# Fitting a minibinder to ribonuclease VapC

How does a small protein grip a surface that is both greasy and charged? This site on the bacterial ribonuclease VapC mixes small hydrophobic side chains with arginines, glutamates and exposed backbone, so a partner must cover nonpolar atoms without stranding polar ones.

Target sequence: MIVADTSVAVAGFARWHEWHAAARVALREGARLVAHSALETYSVLTRLPPPNRVSGVAVRDYLERSFSDSYLTLRPRDQRLLVPRLVELEVAGGAVYDALIALTAASAGASLLTCDRRARETYQRCGVDAHLLGR

Starting minibinder, 87 residues: NNKNYSMEDKELVKEFDELASQFPDPREFVEFAAQVFNLDLEDPDVKKFLDQFMKETDPEKSNGLDIMSSLFRKMMKAVKEGKIKLQ

A model of the two together, with the target as the first chain:
């Protein structure tokens, strides 16, 4: 199983993105999405500066066409233990959302694809099998 | 999954065929694609993987999108099996 993070999902929408081609291939090959990444993709694309800003309807339609009927989520037990787990991993601040994505993918036994080099450290701390897409 | 995504695939096929046309031969396009997926072309395991890919795939009979998709699928399988590593 392969999971795309928010950076790959954004790249798969944005035709002008430098990694658009690689992201489109990953999505076509059935990469899954964590539920939180769907929300982040919506947030990122709908707040882009003009002329690149995307309507909420366009993002909704993209997500429905590109990803299966179900997003990956943490199990209720793992969600209850998330904050204790973040303390153990020494992950804080804005990085907690990257950790949520990583821990969700790891609990599913998935490899995680990313275009975001800055997230790699957090992904490594979470023990997910993360791979950088594009250079 | 939407079975009518063929129109989106047609646009993507054209885009990748234009990209592939910039390379003198299919091997160079495959090596470009491998770098796009962050494979190290100097790694002997990657070299062996790409040699095998070229034998299993007829890139002269495939469009650019199908080459990229097949490479990605086989690459991710080889990574899972421990045969190669991504950078």
């Amino acid at each position: 199983m392969i999971v795309a993070d928010t950076s790959v999902a954004v790249a798969g929408f944005a035709r002008w993105h430098e990694w658009h081609a690689a992201a489109r291939v990953a999505l076509r090959e059935g990469a899954r999405l964590v539920a939180h990444s769907a929300l982040e993709t919506y947030s990122v694309l709908t707040r882009l500066p003009p002329p690149n800003r995307v309507s909420g309807v366009a993002v909704r339609d993209y997500l429905e066409r590109s990803f299966s009927d179900s997003y990956l989520t943490l199990r209720p037990r793992d969600q209850r233990l998330l904050v204790p787990r973040l303390v153990e991993l020494e992950v804080a601040g804005g990085a907690v959302y990257d950790a949520l994505i990583a821990l969700t993918a790891a609990s599913a036994g998935a490899s995680l694809l990313t275009c975001d080099r800055r997230a790699r450290e957090t992904y490594q701390r979470c023990g997910v099998d993360a791979h950088l897409l594009g250079r | 999954n939407n079975k009518n995504y063929s129109m989106e695939d047609k646009e993507l096929v054209k885009e990748f065929d234009e990209l592939a046309s910039q390379f003198p031969d299919p091997r160079e396009f495959v090596e470009f694609a491998a770098q796009v997926f962050n494979l190290d072309l100097e790694d002997p395991d990657v070299k062996k993987f790409l040699d095998q890919f070229m034998k299993e795939t007829d890139p002269e009979k495939s469009n650019g999108l199908d080459i990229m998709s097949s490479l990605f699928r086989k690459m991710m399988k080889a990574v899972k099996e421990g045969k190669i590593k991504l950078q």

All structures here are computed, and every statement about binding is a prediction from a modelled interface, not a measurement. Each round mutates the reference, the best binder so far.

## Round 1

What does p.Val36Gln do in the binder's helix 2?

Predicted binding is greatly improved, and this design becomes the reference. Valine lies against target Ala22, whereas glutamine meets target Trp19, keeping the backbone hydrogen bond to target Gly134. The longer, polar side chain plausibly suits this loop edge better. Elsewhere, binder Glu15 gains a hydrogen bond to target His20 and binder Met68 reaches target Ala21, although binder Glu11 loses its salt bridge to target Arg15.

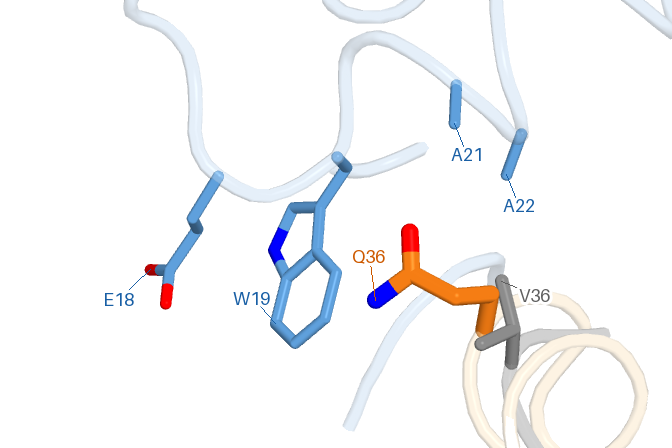
The p.Val36Gln site, with the old side chain gray, the new one orange, and target Glu18, Trp19, Ala21 and Ala22 blue. The close-ups each come from a single predicted structure, whose polar contacts are dashed; the description keeps to bonds found in a majority of the models.

## Round 2

How does p.Asn38Gly/p.Asp45Asn/p.Pro59Phe fare?

Predicted binding is essentially unchanged, so the reference stays. In a binder loop, Asn38 hydrogen-bonds to the backbone of target Leu132 and rests against Leu133 and Gly134. Glycine only grazes that stretch, suggesting these contacts are dispensable. Binder positions 45 and 59 make no lasting target contact before or after.

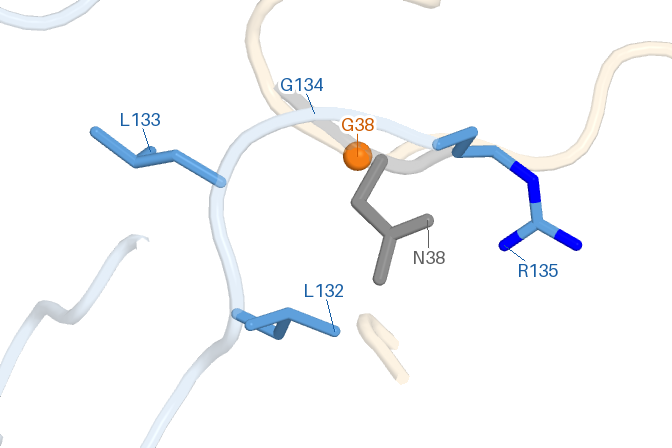
The p.Asn38Gly site beside target Leu132 through Arg135.

## Round 3

What follows from p.Gln35Lys in helix 2?

The mutation leaves predicted binding about unchanged and is not kept. Either residue only brushes target Gly134, so the added charge probably finds no partner.

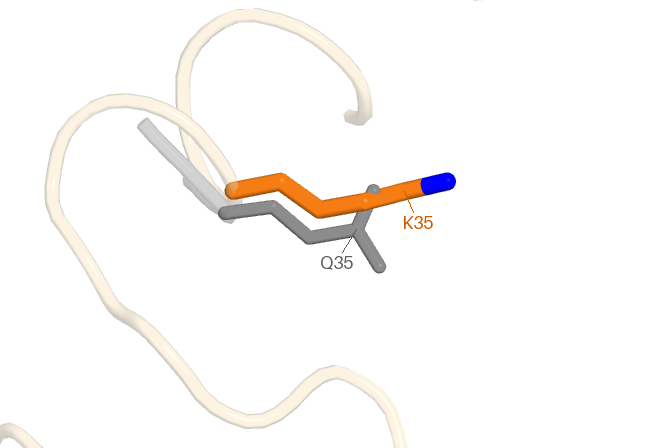
The p.Gln35Lys site, with no target residue near enough to draw.

## Round 4

Where does p.Leu12Phe/p.Phe72Trp/p.Leu86Ile leave the design?

Predicted binding is reduced, and the reference stands. In helix 4, Trp72 retains phenylalanine's contacts with target Val25, Ala26, Glu29 and Leu113 but loses Ile2. Binder Ile86 has less contact with target His131 than leucine, while binder Phe12 has more with target Arg24. The bulky indole or the differently branched isoleucine may fit poorly, but neither is tested alone.

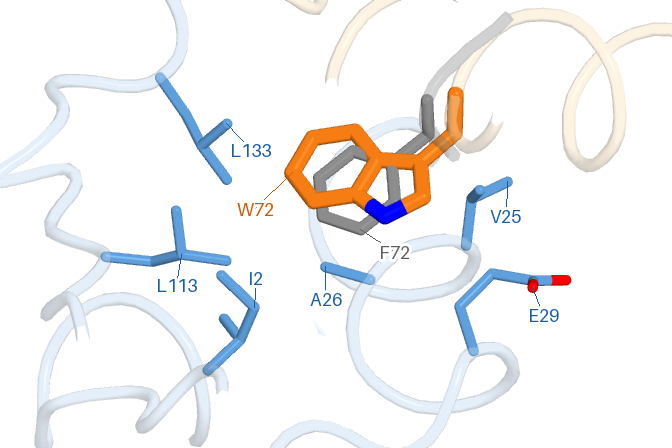
The p.Phe72Trp site among target Ile2, Val25, Ala26, Glu29, Leu113 and Leu133.

## Round 5

What is the effect of p.Leu12Ile/p.Glu15Val/p.Leu86Glu?

Predicted binding is sharply reduced, and the mutations are dropped. The variant cannot be placed reliably, so only the old contacts offer clues. Valine cannot reproduce the hydrogen bond from helix 1's Glu15 to target His20, and glutamate puts charge where binder Leu86 covers target His131. Binder Leu12 only skims target Arg24 and Arg28.

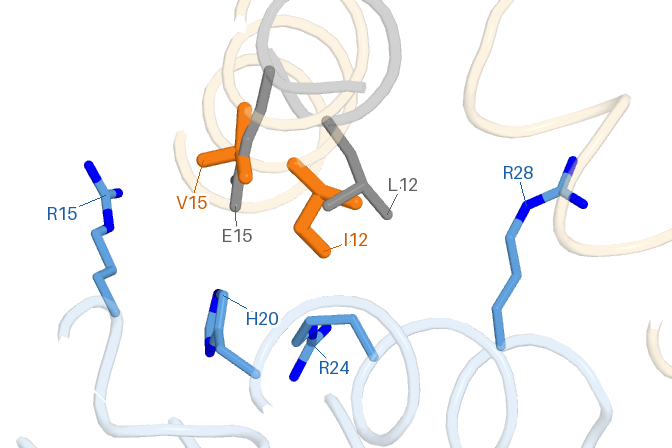
The p.Leu12Ile/p.Glu15Val sites with target Arg15, His20, Arg24 and Arg28.

## Round 6

How does p.Asp9Asn/p.Leu65Arg/p.Gln87Lys compare with the reference?

It is discarded, with predicted binding greatly reduced and no trustworthy model of the complex. In the reference, binder Leu65 leans on target Arg28, while binder Asp9 and Gln87 lightly touch target Arg28 and Arg120, respectively. Every mutation shifts the charge toward positive near an arginine, making repulsion a reasonable guess.

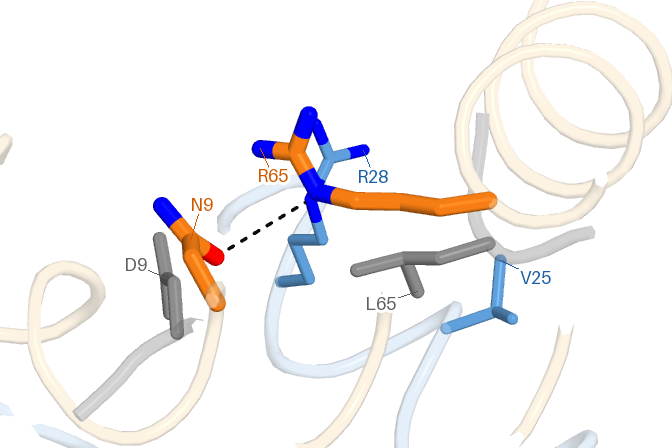
The p.Leu65Arg/p.Asp9Asn sites with target Val25 and Arg28.

## Round 7

What does p.Asn38Gly do alone?

Predicted binding is practically unchanged, and the reference keeps asparagine. The hydrogen bond to target Leu132 gives way to glancing contacts with target Leu132, Gly134 and Arg135. An exposed hydrogen bond may be worth little here because water can replace it.

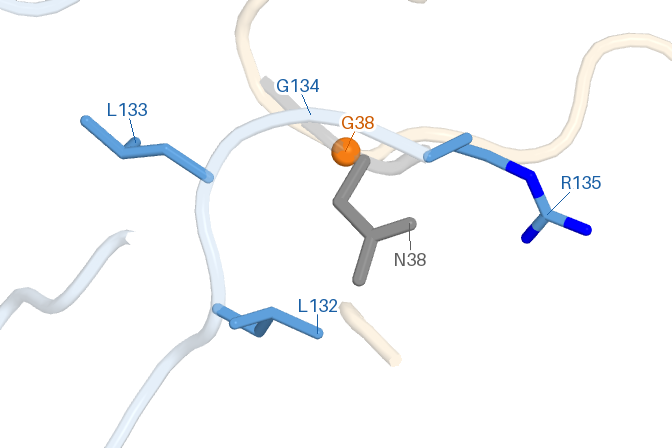
The p.Asn38Gly site with target Leu132, Leu133, Gly134 and Arg135.

## Round 8

What comes of p.Asp9Glu/p.Gln35Lys/p.Phe72Tyr?

Predicted binding is improved, and all three mutations enter the reference. In helix 1, Glu9 forms a salt bridge with target Arg28, which the shorter aspartate hardly reaches. Binder Tyr72 keeps phenylalanine's packing except against target Ile2, and Lys35 stays peripheral. Binder Gln36 and Ser69 gain hydrogen bonds to the target's Ala22 backbone and Arg28, respectively. The salt bridge is an attractive explanation, though its contribution is not isolated.

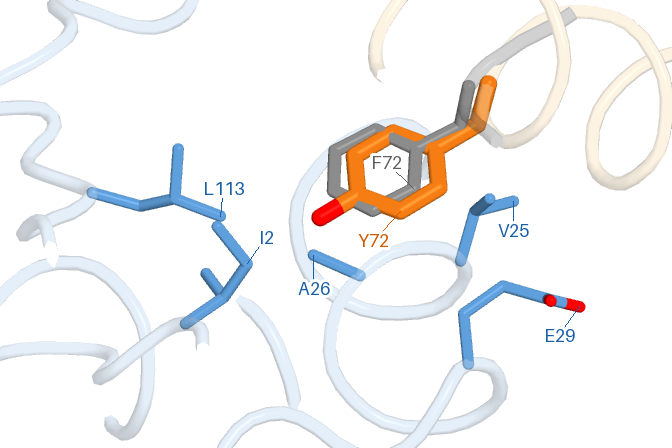
The p.Phe72Tyr site among target Ile2, Val25, Ala26, Glu29 and Leu113.

## Round 9

How does the design respond to p.Lys35Met?

With predicted binding roughly unchanged, lysine stays. Methionine, like lysine and glutamine, scarcely meets target Gly134, so side-chain chemistry seems to matter little here.

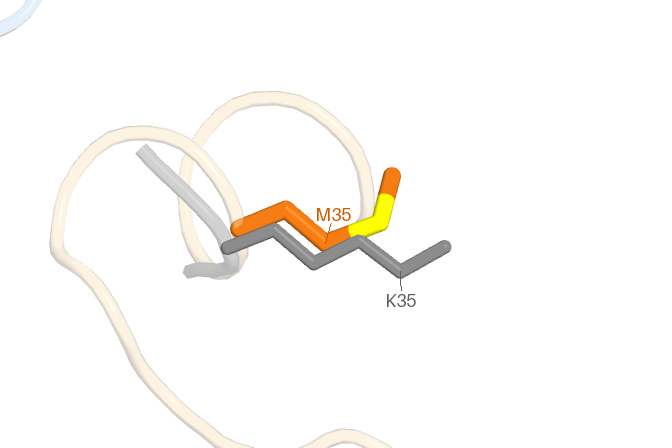
The p.Lys35Met site, with no target residue close enough to show.

## Round 10

What happens with p.Asn38Tyr/p.Tyr72Thr/p.Leu86Asn?

Predicted binding is strongly reduced, and the reference holds. No dependable complex emerges. Threonine is probably too small to replace binder Tyr72 across target Val25, Ala26, Glu29 and Leu113. The variant also removes leucine from beside target His131 and adds bulk near target Leu132, so the cause may be shared.

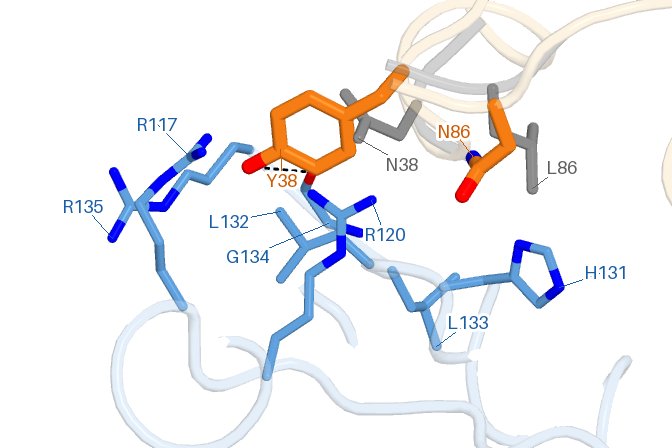
The p.Asn38Tyr/p.Leu86Asn sites with target Arg117, Arg120 and His131 through Arg135.

## Round 11

What results from p.Glu15His/p.Ser69Met/p.Val79Ser?

Predicted binding is greatly reduced, and the variant, whose placement is uncertain, is set aside. Binder Glu15 now pairs with target Arg15 as well as His20, and histidine lacks its negative charge. In helix 4, methionine removes the Ser69 hydroxyl that bonds to target Arg28. Either loss could matter, while binder Val79 has only marginal contact with target His131.

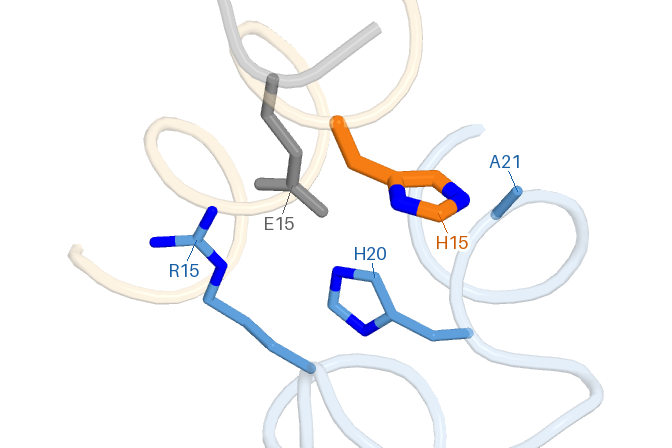
The p.Glu15His site, overlaid on the earlier design's pose, with target Arg15, His20 and Ala21.

## Round 12

How does p.Glu9Ser/p.Phe16Tyr/p.Arg73Phe turn out?

These mutations leave predicted binding much reduced, and none is kept. Without a reliable structure, the reasons are conjecture. Serine cannot preserve binder Glu9's salt bridge to target Arg28, nor phenylalanine binder Arg73's to target Glu29. Tyrosine also adds a hydroxyl where binder Phe16 covers target Ala21, Arg24 and Val25.

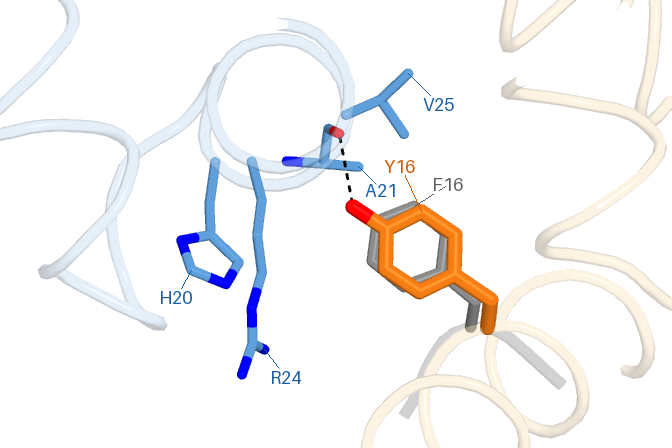
The p.Phe16Tyr site with target His20, Ala21, Arg24 and Val25.

## Round 13

What does p.Glu8Asp/p.Glu15Phe/p.Asp66Glu bring?

Predicted binding is steeply reduced, with no convincing docked arrangement, so the reference remains. Phenylalanine cannot supply binder Glu15's polar bonds to target Arg15 and His20, a likely cost. The other mutations conserve charge but alter reach, where binder Glu8 touches target Arg65 and binder Asp66 forms a salt bridge with target Arg28.

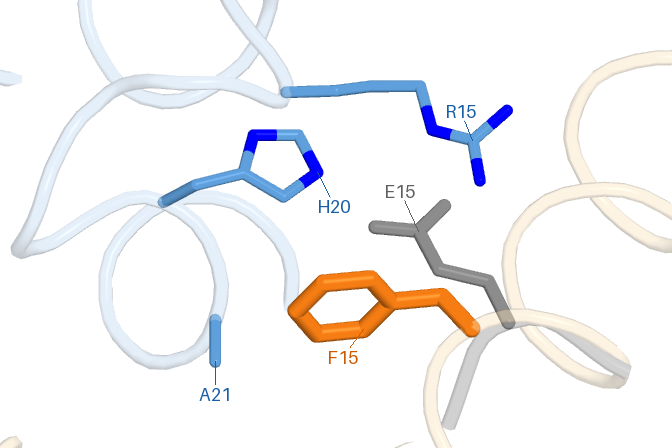
The p.Glu15Phe site, overlaid on the earlier design's pose, with target Arg15, His20 and Ala21.

## Round 14

Where does p.Glu8Gln/p.Phe16His/p.Leu86His lead?

Predicted binding is greatly reduced, and nothing carries forward. Each new residue makes a hydrogen bond: Gln8 to target Arg65, His16 to the target's Ala21 backbone, and His86 to target His131. However, His16 loses phenylalanine's packing against target Arg24 and Val25, and binder Gln36 and Asn38 lose side-chain bonds to the target backbone. The new polar contacts apparently fail to repay those losses.

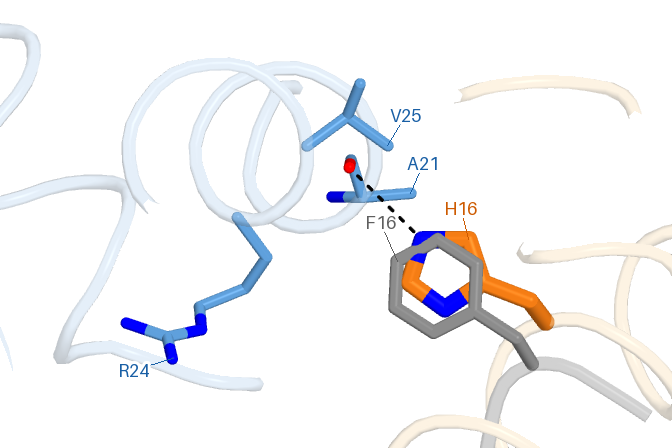
The p.Phe16His site with target Ala21, Arg24 and Val25.

## Round 15

What is the consequence of p.Glu15Arg?

Predicted binding is reduced, so glutamate stays. The arginine still hydrogen-bonds to target His20 and touches target Arg15, but like charges now sit together in place of a salt bridge. Binder Leu12 also loses its packing against target Arg24. This single mutation suggests that negative charge matters here, consistent with the valine, histidine and phenylalanine variants.

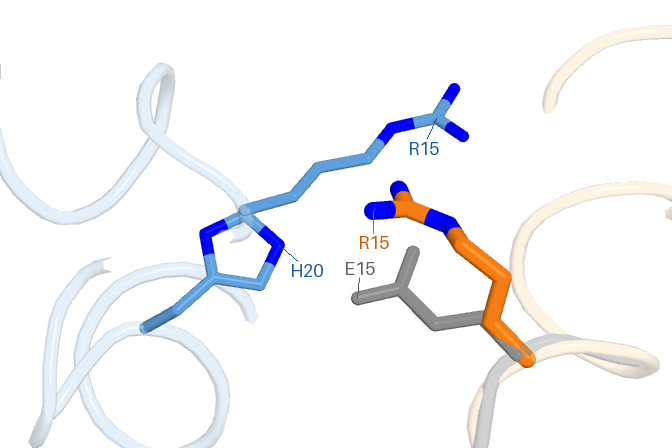
The p.Glu15Arg site with target Arg15 and His20.

## Round 16

How does p.Glu15Met/p.Leu65Val/p.Asp66Asn perform?

Predicted binding is severely reduced, and the reference is retained. The new contacts cannot be read with confidence. Neutralizing binder Glu15 and Asp66 removes salt-bridge partners for target Arg15 and Arg28, and valine shortens the side chain lying against that Arg28. These effects may well add up.

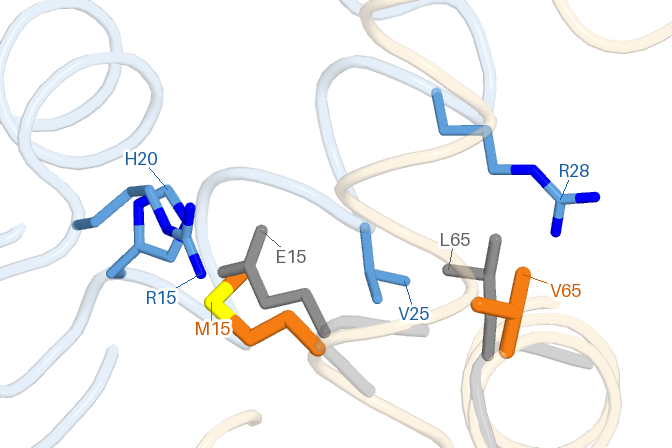
The p.Glu15Met/p.Leu65Val sites, overlaid on the earlier design's pose, with target Arg15, His20, Val25 and Arg28.

## Round 17

What follows from p.Gln36Leu/p.Leu65Ala/p.Tyr72Phe?

The set is dropped because predicted binding is greatly reduced. Binder Leu36 keeps the contacts with target Trp19 and Gly134 but cannot make glutamine's hydrogen bonds to the backbone of target Glu18 and Ala22. Binder Ala65 trades packing against target Arg28 for a backbone hydrogen bond, and binder Glu15 loses its bond to target His20. These losses seem to outweigh gains such as Phe72's renewed contact with target Ile2.

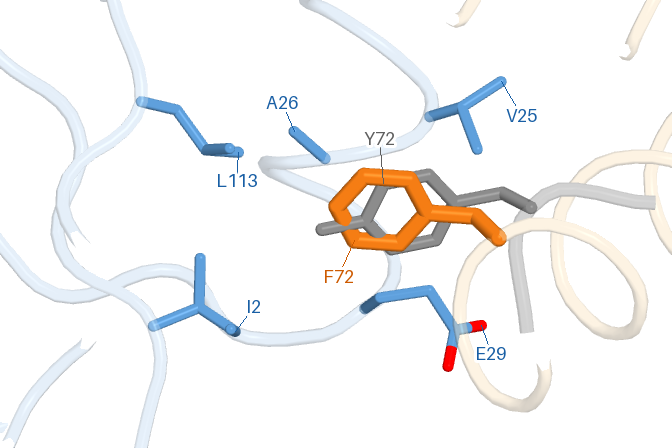
The p.Tyr72Phe site among target Ile2, Val25, Ala26, Glu29 and Leu113.

## Round 18

What happens with p.Glu8Asp/p.Lys10Gln/p.Asn38Gly?

Predicted binding is improved, making this the reference. Binder Asp8 gives up contact with target Arg65, position 10 remains off the interface, and Gly38 loses the hydrogen bond to target Leu132. Meanwhile, binder Lys35 and Gln87 gain backbone-to-backbone hydrogen bonds with target Arg135 and Leu132, respectively. Glycine may let the chains settle together, but it is neutral in round 7, and the contacts do not reveal which mutation is responsible.

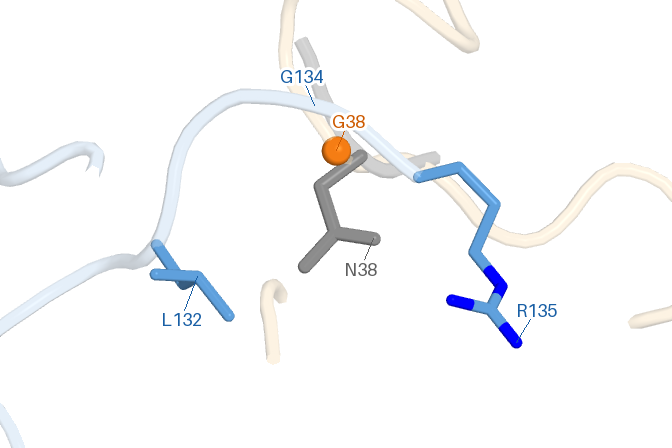
The p.Asn38Gly site with target Leu132, Gly134 and Arg135.

## What this target wants

The round 18 design is the best overall, with a confidently modelled interface and predicted binding greatly improved over the start. It carries p.Glu8Asp/p.Asp9Glu/p.Lys10Gln/p.Gln35Lys/p.Val36Gln/p.Asn38Gly/p.Phe72Tyr.

Final sequence: NNKNYSMDEQELVKEFDELASQFPDPREFVEFAAKQFGLDLEDPDVKKFLDQFMKETDPEKSNGLDIMSSLYRKMMKAVKEGKIKLQ

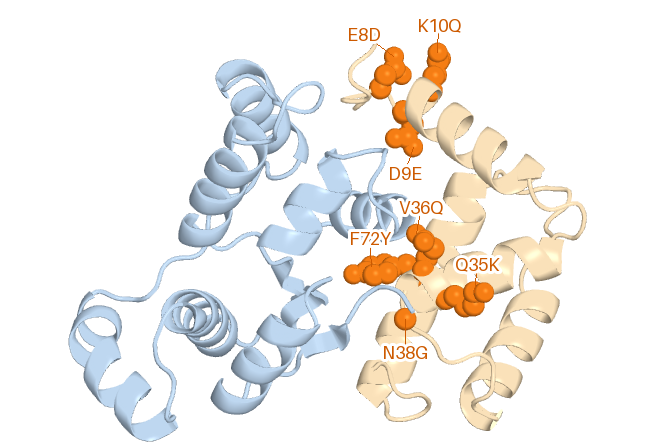
The whole final complex, with the target pale blue, the binder pale orange and side chains that differ from the start as orange spheres.

The predictions favor a hydrophobic center, with binder Phe16, Phe37, Met68 and Tyr72 around target Val25, flanked by Leu65 against target Arg28 and Leu86 against target His131. Around it they favor complementary charges: binder Glu15 for target Arg15, Glu9 for target Arg28, and Arg73 for target Glu29. The clearest evidence, from single mutations, supports glutamate at binder position 15 and glutamine at 36, where it can both pack and bond to target backbone. Binder position 35 is tolerant, and 38 needs no side chain.

The predictions disfavor positive charge beside the target's arginines, removal of their acidic partners, smaller or more polar replacements for the packing residues, and tryptophan at binder position 72. Most of these warnings come from combined mutations, so they describe patterns more securely than individual effects.